User: Which surface does this minibinder cover on its target, Zinc finger SWIM-type containing 7?

Target: MRATLPVVVEELLSEIASTCRDLAKVPDELLLALKFLFGPSAVQALDLVDRHSVTRISSPSGRIVYQVLGSSGKVYTCFASCHYCSCPAFTFSVLRKSDSLLCKHLLATYLSLAMGVCQDLSVSNKQLAGILLAQEDPEG

Starting binder: HEEEEEEFEEEVEEIEEIIEELEEEIEGIGGPDRREARVILRAIKILFRILKKLPKGSEDWILLRNIIKKMMDYLRELIEEARQ

A model of the two together, with the target as the first chain:
Amino acid sequence: MRATLPVVVEELLSEIASTCRDLAKVPDELLLALKFLFGPSAVQALDLVDRHSVTRISSPSGRIVYQVLGSSGKVYTCFASCHYCSCPAFTFSVLRKSDSLLCKHLLATYLSLAMGVCQDLSVSNKQLAGILLAQEDPEG
Amino acid sequence: HEEEEEEFEEEVEEIEEIIEELEEEIEGIGGPDRREARVILRAIKILFRILKKLPKGSEDWILLRNIIKKMMDYLRELIEEARQ
């Protein structure tokens, strides 16, 4: 199980941030690097980014969560600070099998942050707590 | 320990030499193949810069080294096909 983001991914995201800040577009060489590093998940994550599927949700407490709208309309919650996503792929492939560095939702979250294209939503502390409590029942 | 680090250092130097060699070979092919090859080489250079920052022999270093080698093999195949 990976509790932290691998250094290679941190460095690549930093490169993306520095080259994409004003363009909201990833240069071809960085897209290719992502594809070699993450395989099909890179393509799926980039599609989520292109559709503006990632929302940064913040509250006055200073806590931040991310929600990713999947193509089916289902919403997945991600925590960038602890490298977590509520989707089944994160639990099964990342945590249990260690087959992948990141799930597509978490990768889309990091890419959206690096590219500066997250949608922003401010909520009350109560609303954020509700989102956090819902994570203990991912089907609810 | 010391011998393993020297082997990794030699490998980094070999990769740098291969990158330089590939860069020259790319300029000898033309058209769309040269443009594609340049993108691949730029991707390799970005990842190689990151590789040089990683602790040699670490899990991340080995992962990234293997990816770079795969990309270099892919690039060699592209160049070879462009010359046929």

Reply: Its second and third helices cover a mostly helical patch, where target Val7, Val8, Leu32, Ala33, Phe36 and Leu37 offer nonpolar surface beside acidic Glu11 and Glu29. All structures and outcomes here are computed, not measured. Each design makes substitutions in the template, meaning the best binder so far.

User: Binder Leu47 rests on target Ala33. Does Leu47→Phe strengthen the binder's hold?

Reply: Yes, it strengthens predicted binding, and this becomes the template. The ring still meets Ala33 and probably fills the nonpolar space better.

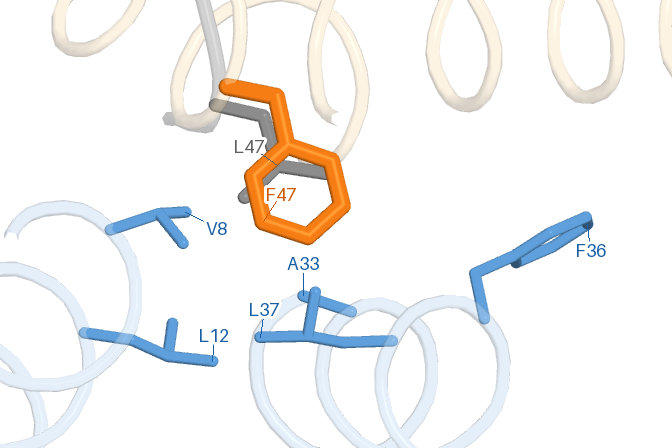
Leu47→Phe, old side chain gray and new orange, with target Val8, Leu12, Ala33, Phe36 and Leu37 in blue. Here and below, any dashes link polar atoms that lie close in one sampled model; only those that persist from model to model count as bonds in the text.

User: Binder Phe47 touches target Ala33, Lys53 pairs with target Glu11, and Tyr74 grazes target Phe36. What is your estimate for Phe47→Gln/Lys53→Phe/Tyr74→Met?

Reply: Binding weakens greatly, by this estimate. No reliable bound arrangement emerges; losing both the ring at 47 and a salt bridge may be responsible.

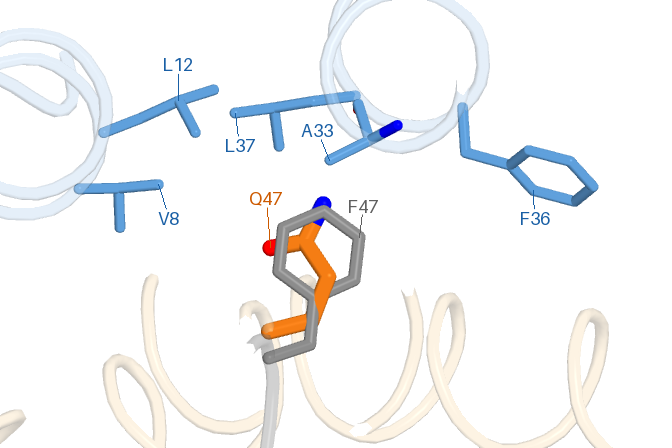
Phe47→Gln beside target Val8, Leu12 and Ala33.

User: Binder Val39, Arg42 and Ala43 all touch target Glu29, the arginine through a salt bridge. Will the target be bound less tightly after Val39→Ile/Arg42→Gln/Ala43→Pro?

Reply: Yes, much less tightly, as modelled. Proline reaches target Leu32, Ala33 and Phe36 but may distort the second helix, and the salt bridge disappears.

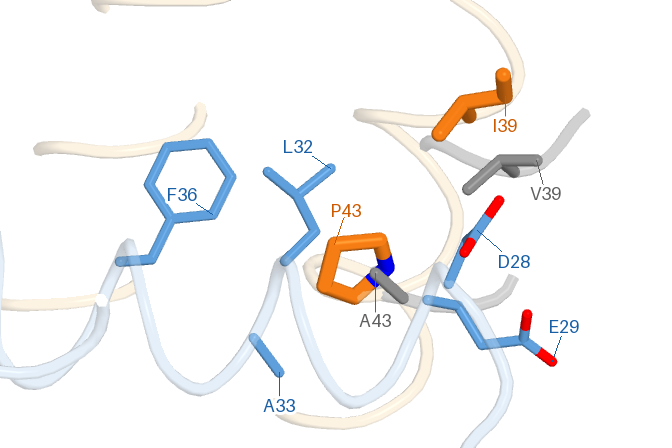
Ala43→Pro/Val39→Ile near target Asp28, Glu29 and Leu32.

User: Binder Ala43, Leu63 and Leu64 meet target Glu29, Leu101 and Val8, respectively. Tell me plainly whether Ala43→Gly/Leu63→Ile/Leu64→Tyr helps or harms.

Reply: It harms predicted binding badly, leaving the binder's placement uncertain. Glycine may loosen the helix, or tyrosine may crowd Val8.

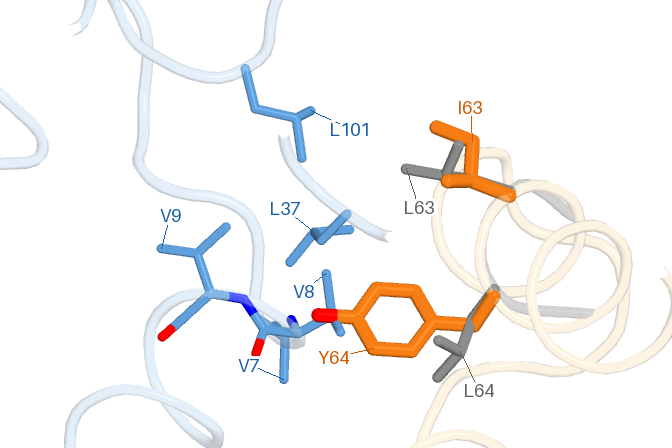
Leu63→Ile/Leu64→Tyr overlaid on the template's pose, near target Val8 and Leu101.

User: Binder Asp60 brushes target Pro6 and Val7, while Phe47 and Lys53 meet target Ala33 and Glu11. Does Phe47→Leu/Lys53→Arg/Asp60→Pro strengthen binding?

Reply: No, predicted binding gets far weaker. Leucine and arginine keep those partners, but proline has no stable contact. Giving up the ring probably contributes, as may the change at 60.

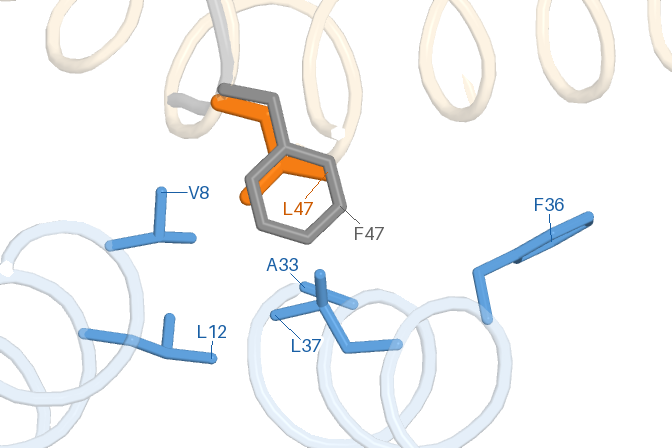
Phe47→Leu beside target Val8, Leu12 and Ala33.

User: Binder Ile67 lies against target Leu37. Would you estimate that Ile67→Phe strengthens, weakens or preserves binding?

Reply: Weakens it sharply, by this estimate. The ring meets target Phe36 instead, suggesting it cannot fit where isoleucine sits.

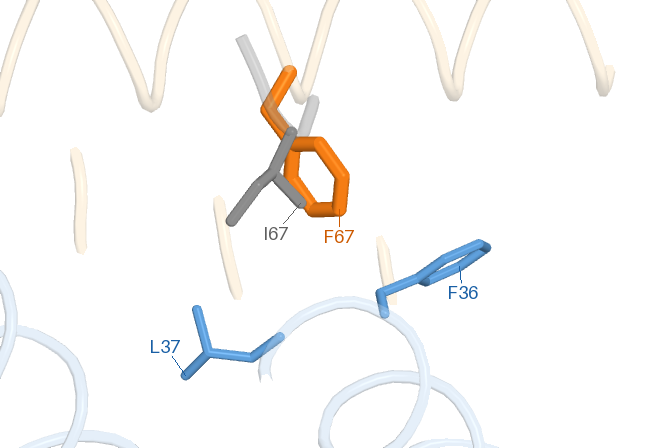
Ile67→Phe with target Phe36 and Leu37.

User: Binder Phe47 and Leu64 contact target Ala33 and Val8, and Asp60 skims target Pro6 and Val7. Will the target be held less tightly after Phe47→Pro/Asp60→Glu/Leu64→Ala?

Reply: Yes, far less tightly in the prediction. Glu60 gains a hydrogen bond to the Val7 backbone, but Pro47 only grazes Val8, Ala64 loses steady contact, and binder Lys53 loses its salt bridge. Lost packing and a proline within the helix probably outweigh any gain.

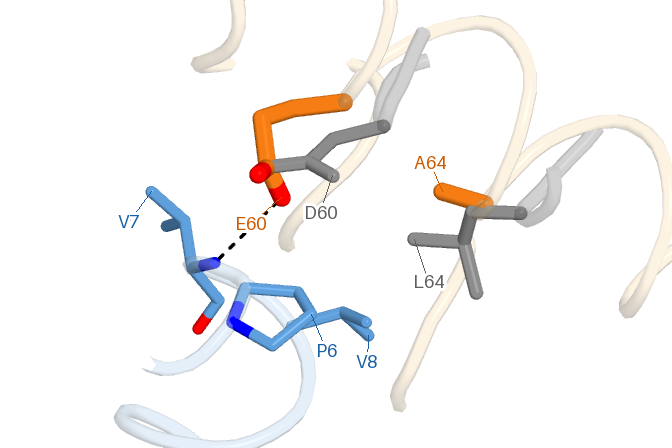
Asp60→Glu/Leu64→Ala beside target Pro6, Val7 and Val8.

User: Binder Gly28 has no stable target contact, Ile40 rests on target Leu32, and Asp60 lightly touches target Pro6 and Val7. Does Gly28→Glu/Ile40→Ala/Asp60→Glu help or harm?

Reply: It helps predicted binding, and all three enter the template. Glu60 lies against Pro6 and Val7 and hydrogen-bonds to the backbone of target Val7 and Val8, while binder Phe47 gains target Leu12. Glu28 has no steady partner, and Ala40 hardly reaches Leu32. Glutamate's longer reach at 60 is a plausible cause, though it is not tested alone.

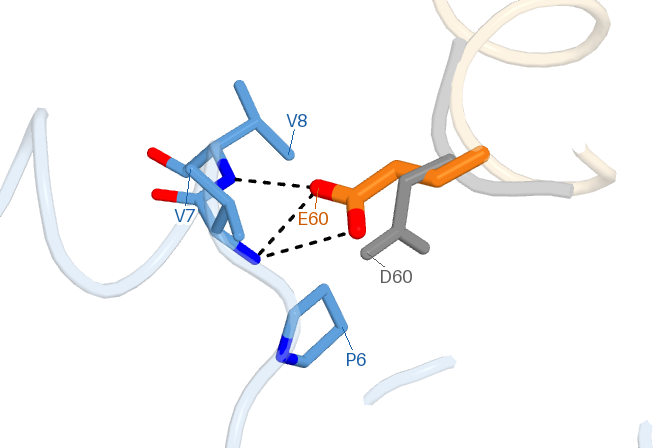
Asp60→Glu with target Pro6, Val7 and Val8.

User: Binder Arg42, Leu54 and Met71 engage target Glu29, Val7 and Phe36, respectively. Does Arg42→Leu/Leu54→Phe/Met71→Lys strengthen the hold?

Reply: No, expected binding gets much weaker, with no dependable placement. Removing a salt bridge and putting charge beside nonpolar Phe36 could both hurt.

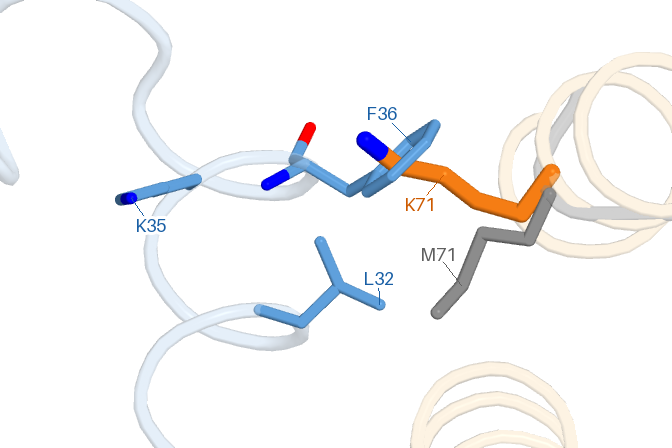
Met71→Lys overlaid on the template's pose, near target Leu32, Lys35 and Phe36.

User: Binder Val39 sits against target Asp28 and Glu29. What is your best estimate for Val39→Ile?

Reply: It preserves binding, by this estimate, so the template keeps valine. Isoleucine touches the same residues, suggesting that the earlier loss involving it owes more to Arg42→Gln or Ala43→Pro.

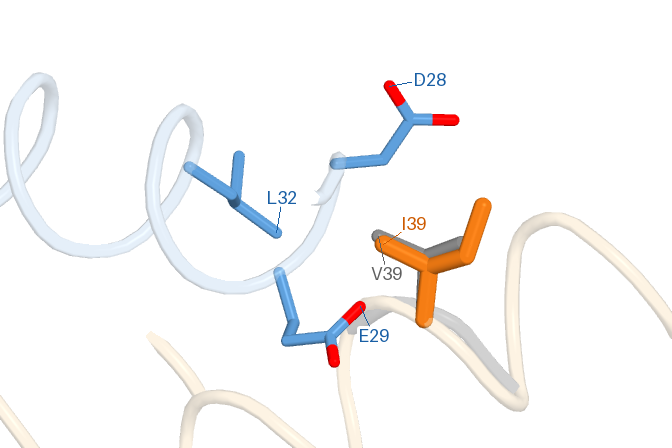
Val39→Ile beside target Asp28, Glu29 and Leu32.

User: Binder Lys53, Leu54 and Leu64 meet target Glu11, Val7 and Val8, respectively. Will binding be less tight after Lys53→Arg/Leu54→Tyr/Leu64→Phe?

Reply: Yes, less tight, as modelled. The salt bridge persists, both rings touch Val7 and Glu11, and tyrosine hydrogen-bonds to Glu11. However, binder Phe47 and Ile50 lose Val8, so the added bulk may displace existing packing.

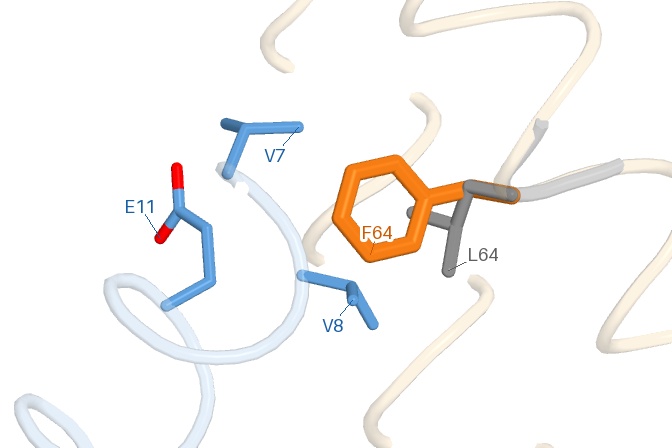
Leu64→Phe near target Val7, Val8 and Glu11, with the template overlaid on the new pose.

User: Binder Met71 leans on target Phe36. Tell me plainly whether Met71→Trp helps or harms.

Reply: It harms predicted binding. Tryptophan keeps Phe36 and binder Phe47 gains it, but binder Tyr74 loses it and Ile67 leaves target Leu37. The large ring seems to crowd its neighbours.

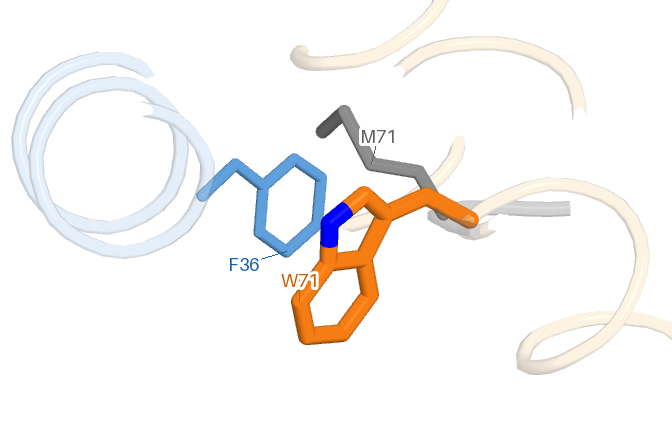
Met71→Trp beside target Phe36.

User: Binder Lys70 just reaches target Phe36. Does Lys70→Arg strengthen the hold?

Reply: No, predicted binding stays roughly level, and lysine remains. Arginine settles against Phe36 and binder Tyr74 gains target Leu32, but these contacts bring no evident benefit.

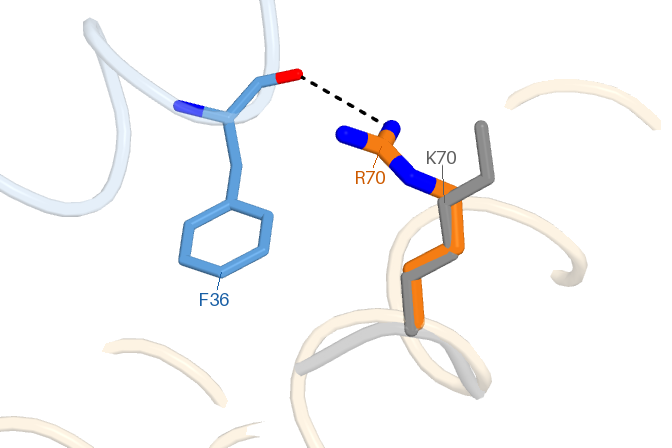
Lys70→Arg beside target Phe36.

User: Binder Ala40 grazes target Leu32, Ala43 meets target Glu29 and Leu32, and Ile67 touches target Leu37. How would you estimate Ala40→Trp/Ala43→Asn/Ile67→Met affects binding?

Reply: It weakens it severely, by this estimate. No trustworthy complex emerges; perhaps the larger replacements for alanine keep the helices apart.

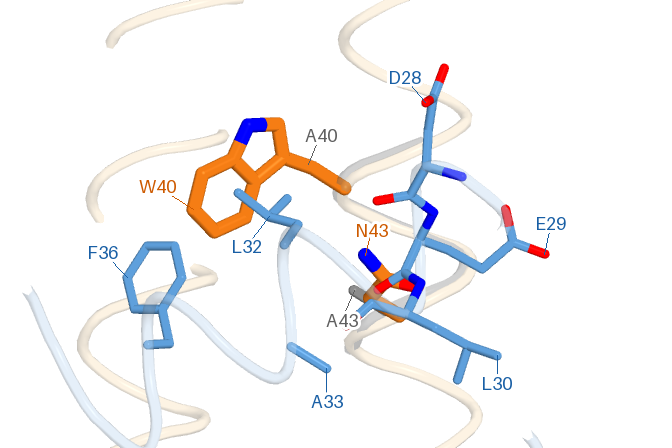
Ala43→Asn/Ala40→Trp overlaid on the template's pose, near target Glu29, Leu32 and Ala33.

User: Binder Glu59, in the third helix, has no lasting target contact. Will the target be bound less tightly after Glu59→Asp?

Reply: No, about equally tightly in the prediction, so the template stands. Aspartate keeps the charge and likewise lacks a partner, which probably explains it.

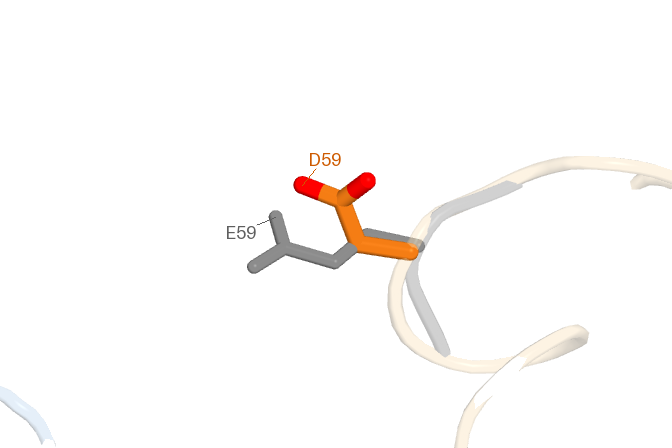
Glu59→Asp, with no target residue close enough to draw.

User: Binder Arg42 pairs with target Glu29, Ile50 covers target Val8 and Glu11, and Glu60 bonds to the target backbone. Does Arg42→Phe/Ile50→Trp/Glu60→Val help or harm?

Reply: It harms predicted binding greatly, and the binder cannot be placed reliably. The replacements at 42 and 60 cannot make those polar interactions, and tryptophan may be too large.

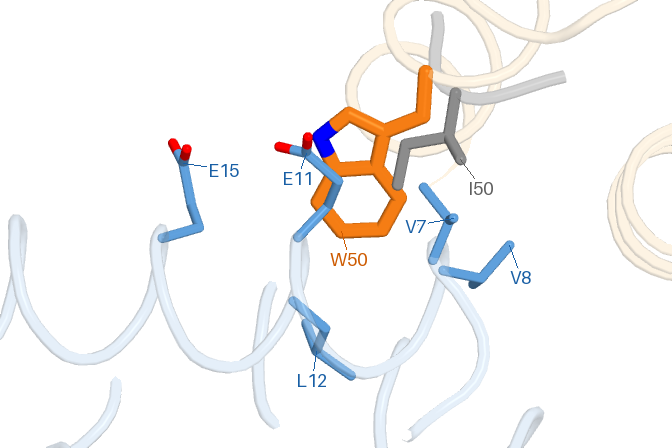
Ile50→Trp near target Val8, Glu11 and Leu12.

User: Binder Glu7, in the first helix, makes no consistent target contact. Does Glu7→Ile strengthen binding?

Reply: No, computed binding stays about where it is, and the template is unchanged. Isoleucine also finds no partner, presumably being too far away.

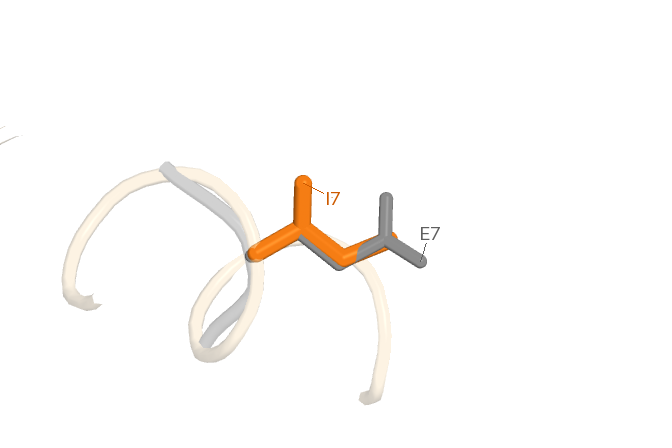
Glu7→Ile, with no target residue within drawing range.

User: Which design is best overall, and what does this target want?

Reply: The predictions favor the design carrying Gly28→Glu/Ile40→Ala/Leu47→Phe/Asp60→Glu, whose interface is modelled with confidence.

Final binder: HEEEEEEFEEEVEEIEEIIEELEEEIEEIGGPDRREARVALRAIKIFFRILKKLPKGSEEWILLRNIIKKMMDYLRELIEEARQ

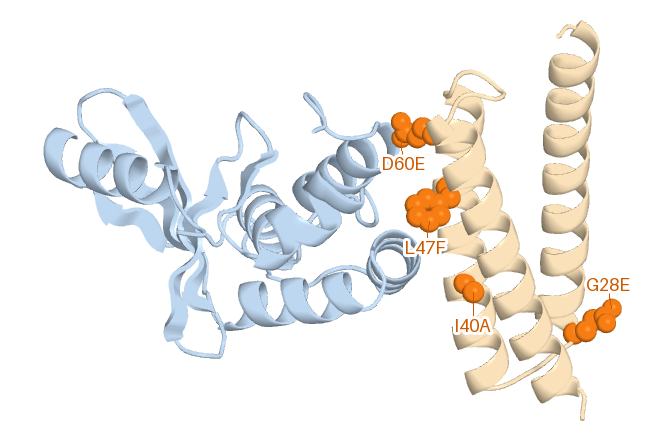
The final complex, target pale blue and binder pale orange, with side chains changed from the start as orange spheres.

They favor a closely fitted nonpolar centre. Phenylalanine at binder 47, the only individually isolated gain, spans target Val8, Leu12 and Ala33. Binder Ile50, Leu54 and Leu64 cover target Val7 and Val8, while binder Ile67, Met71 and Tyr74 cover target Leu37 and Phe36. Binder Val39, small Ala43 and Ile46 line the stretch around target Glu29, with isoleucine also tolerated at 39.

Around that centre, the favored design pairs positive Arg42 and Lys53 with target Glu29 and Glu11, and extends Glu60 to the target backbone. Support for these is less direct, since they change only alongside other positions.

The predictions argue against phenylalanine at binder 67 and tryptophan at 71 and, more tentatively, against helix prolines, lost salt bridges and extra bulk near target Val7 and Val8. They favor adding contacts only where the existing packing survives.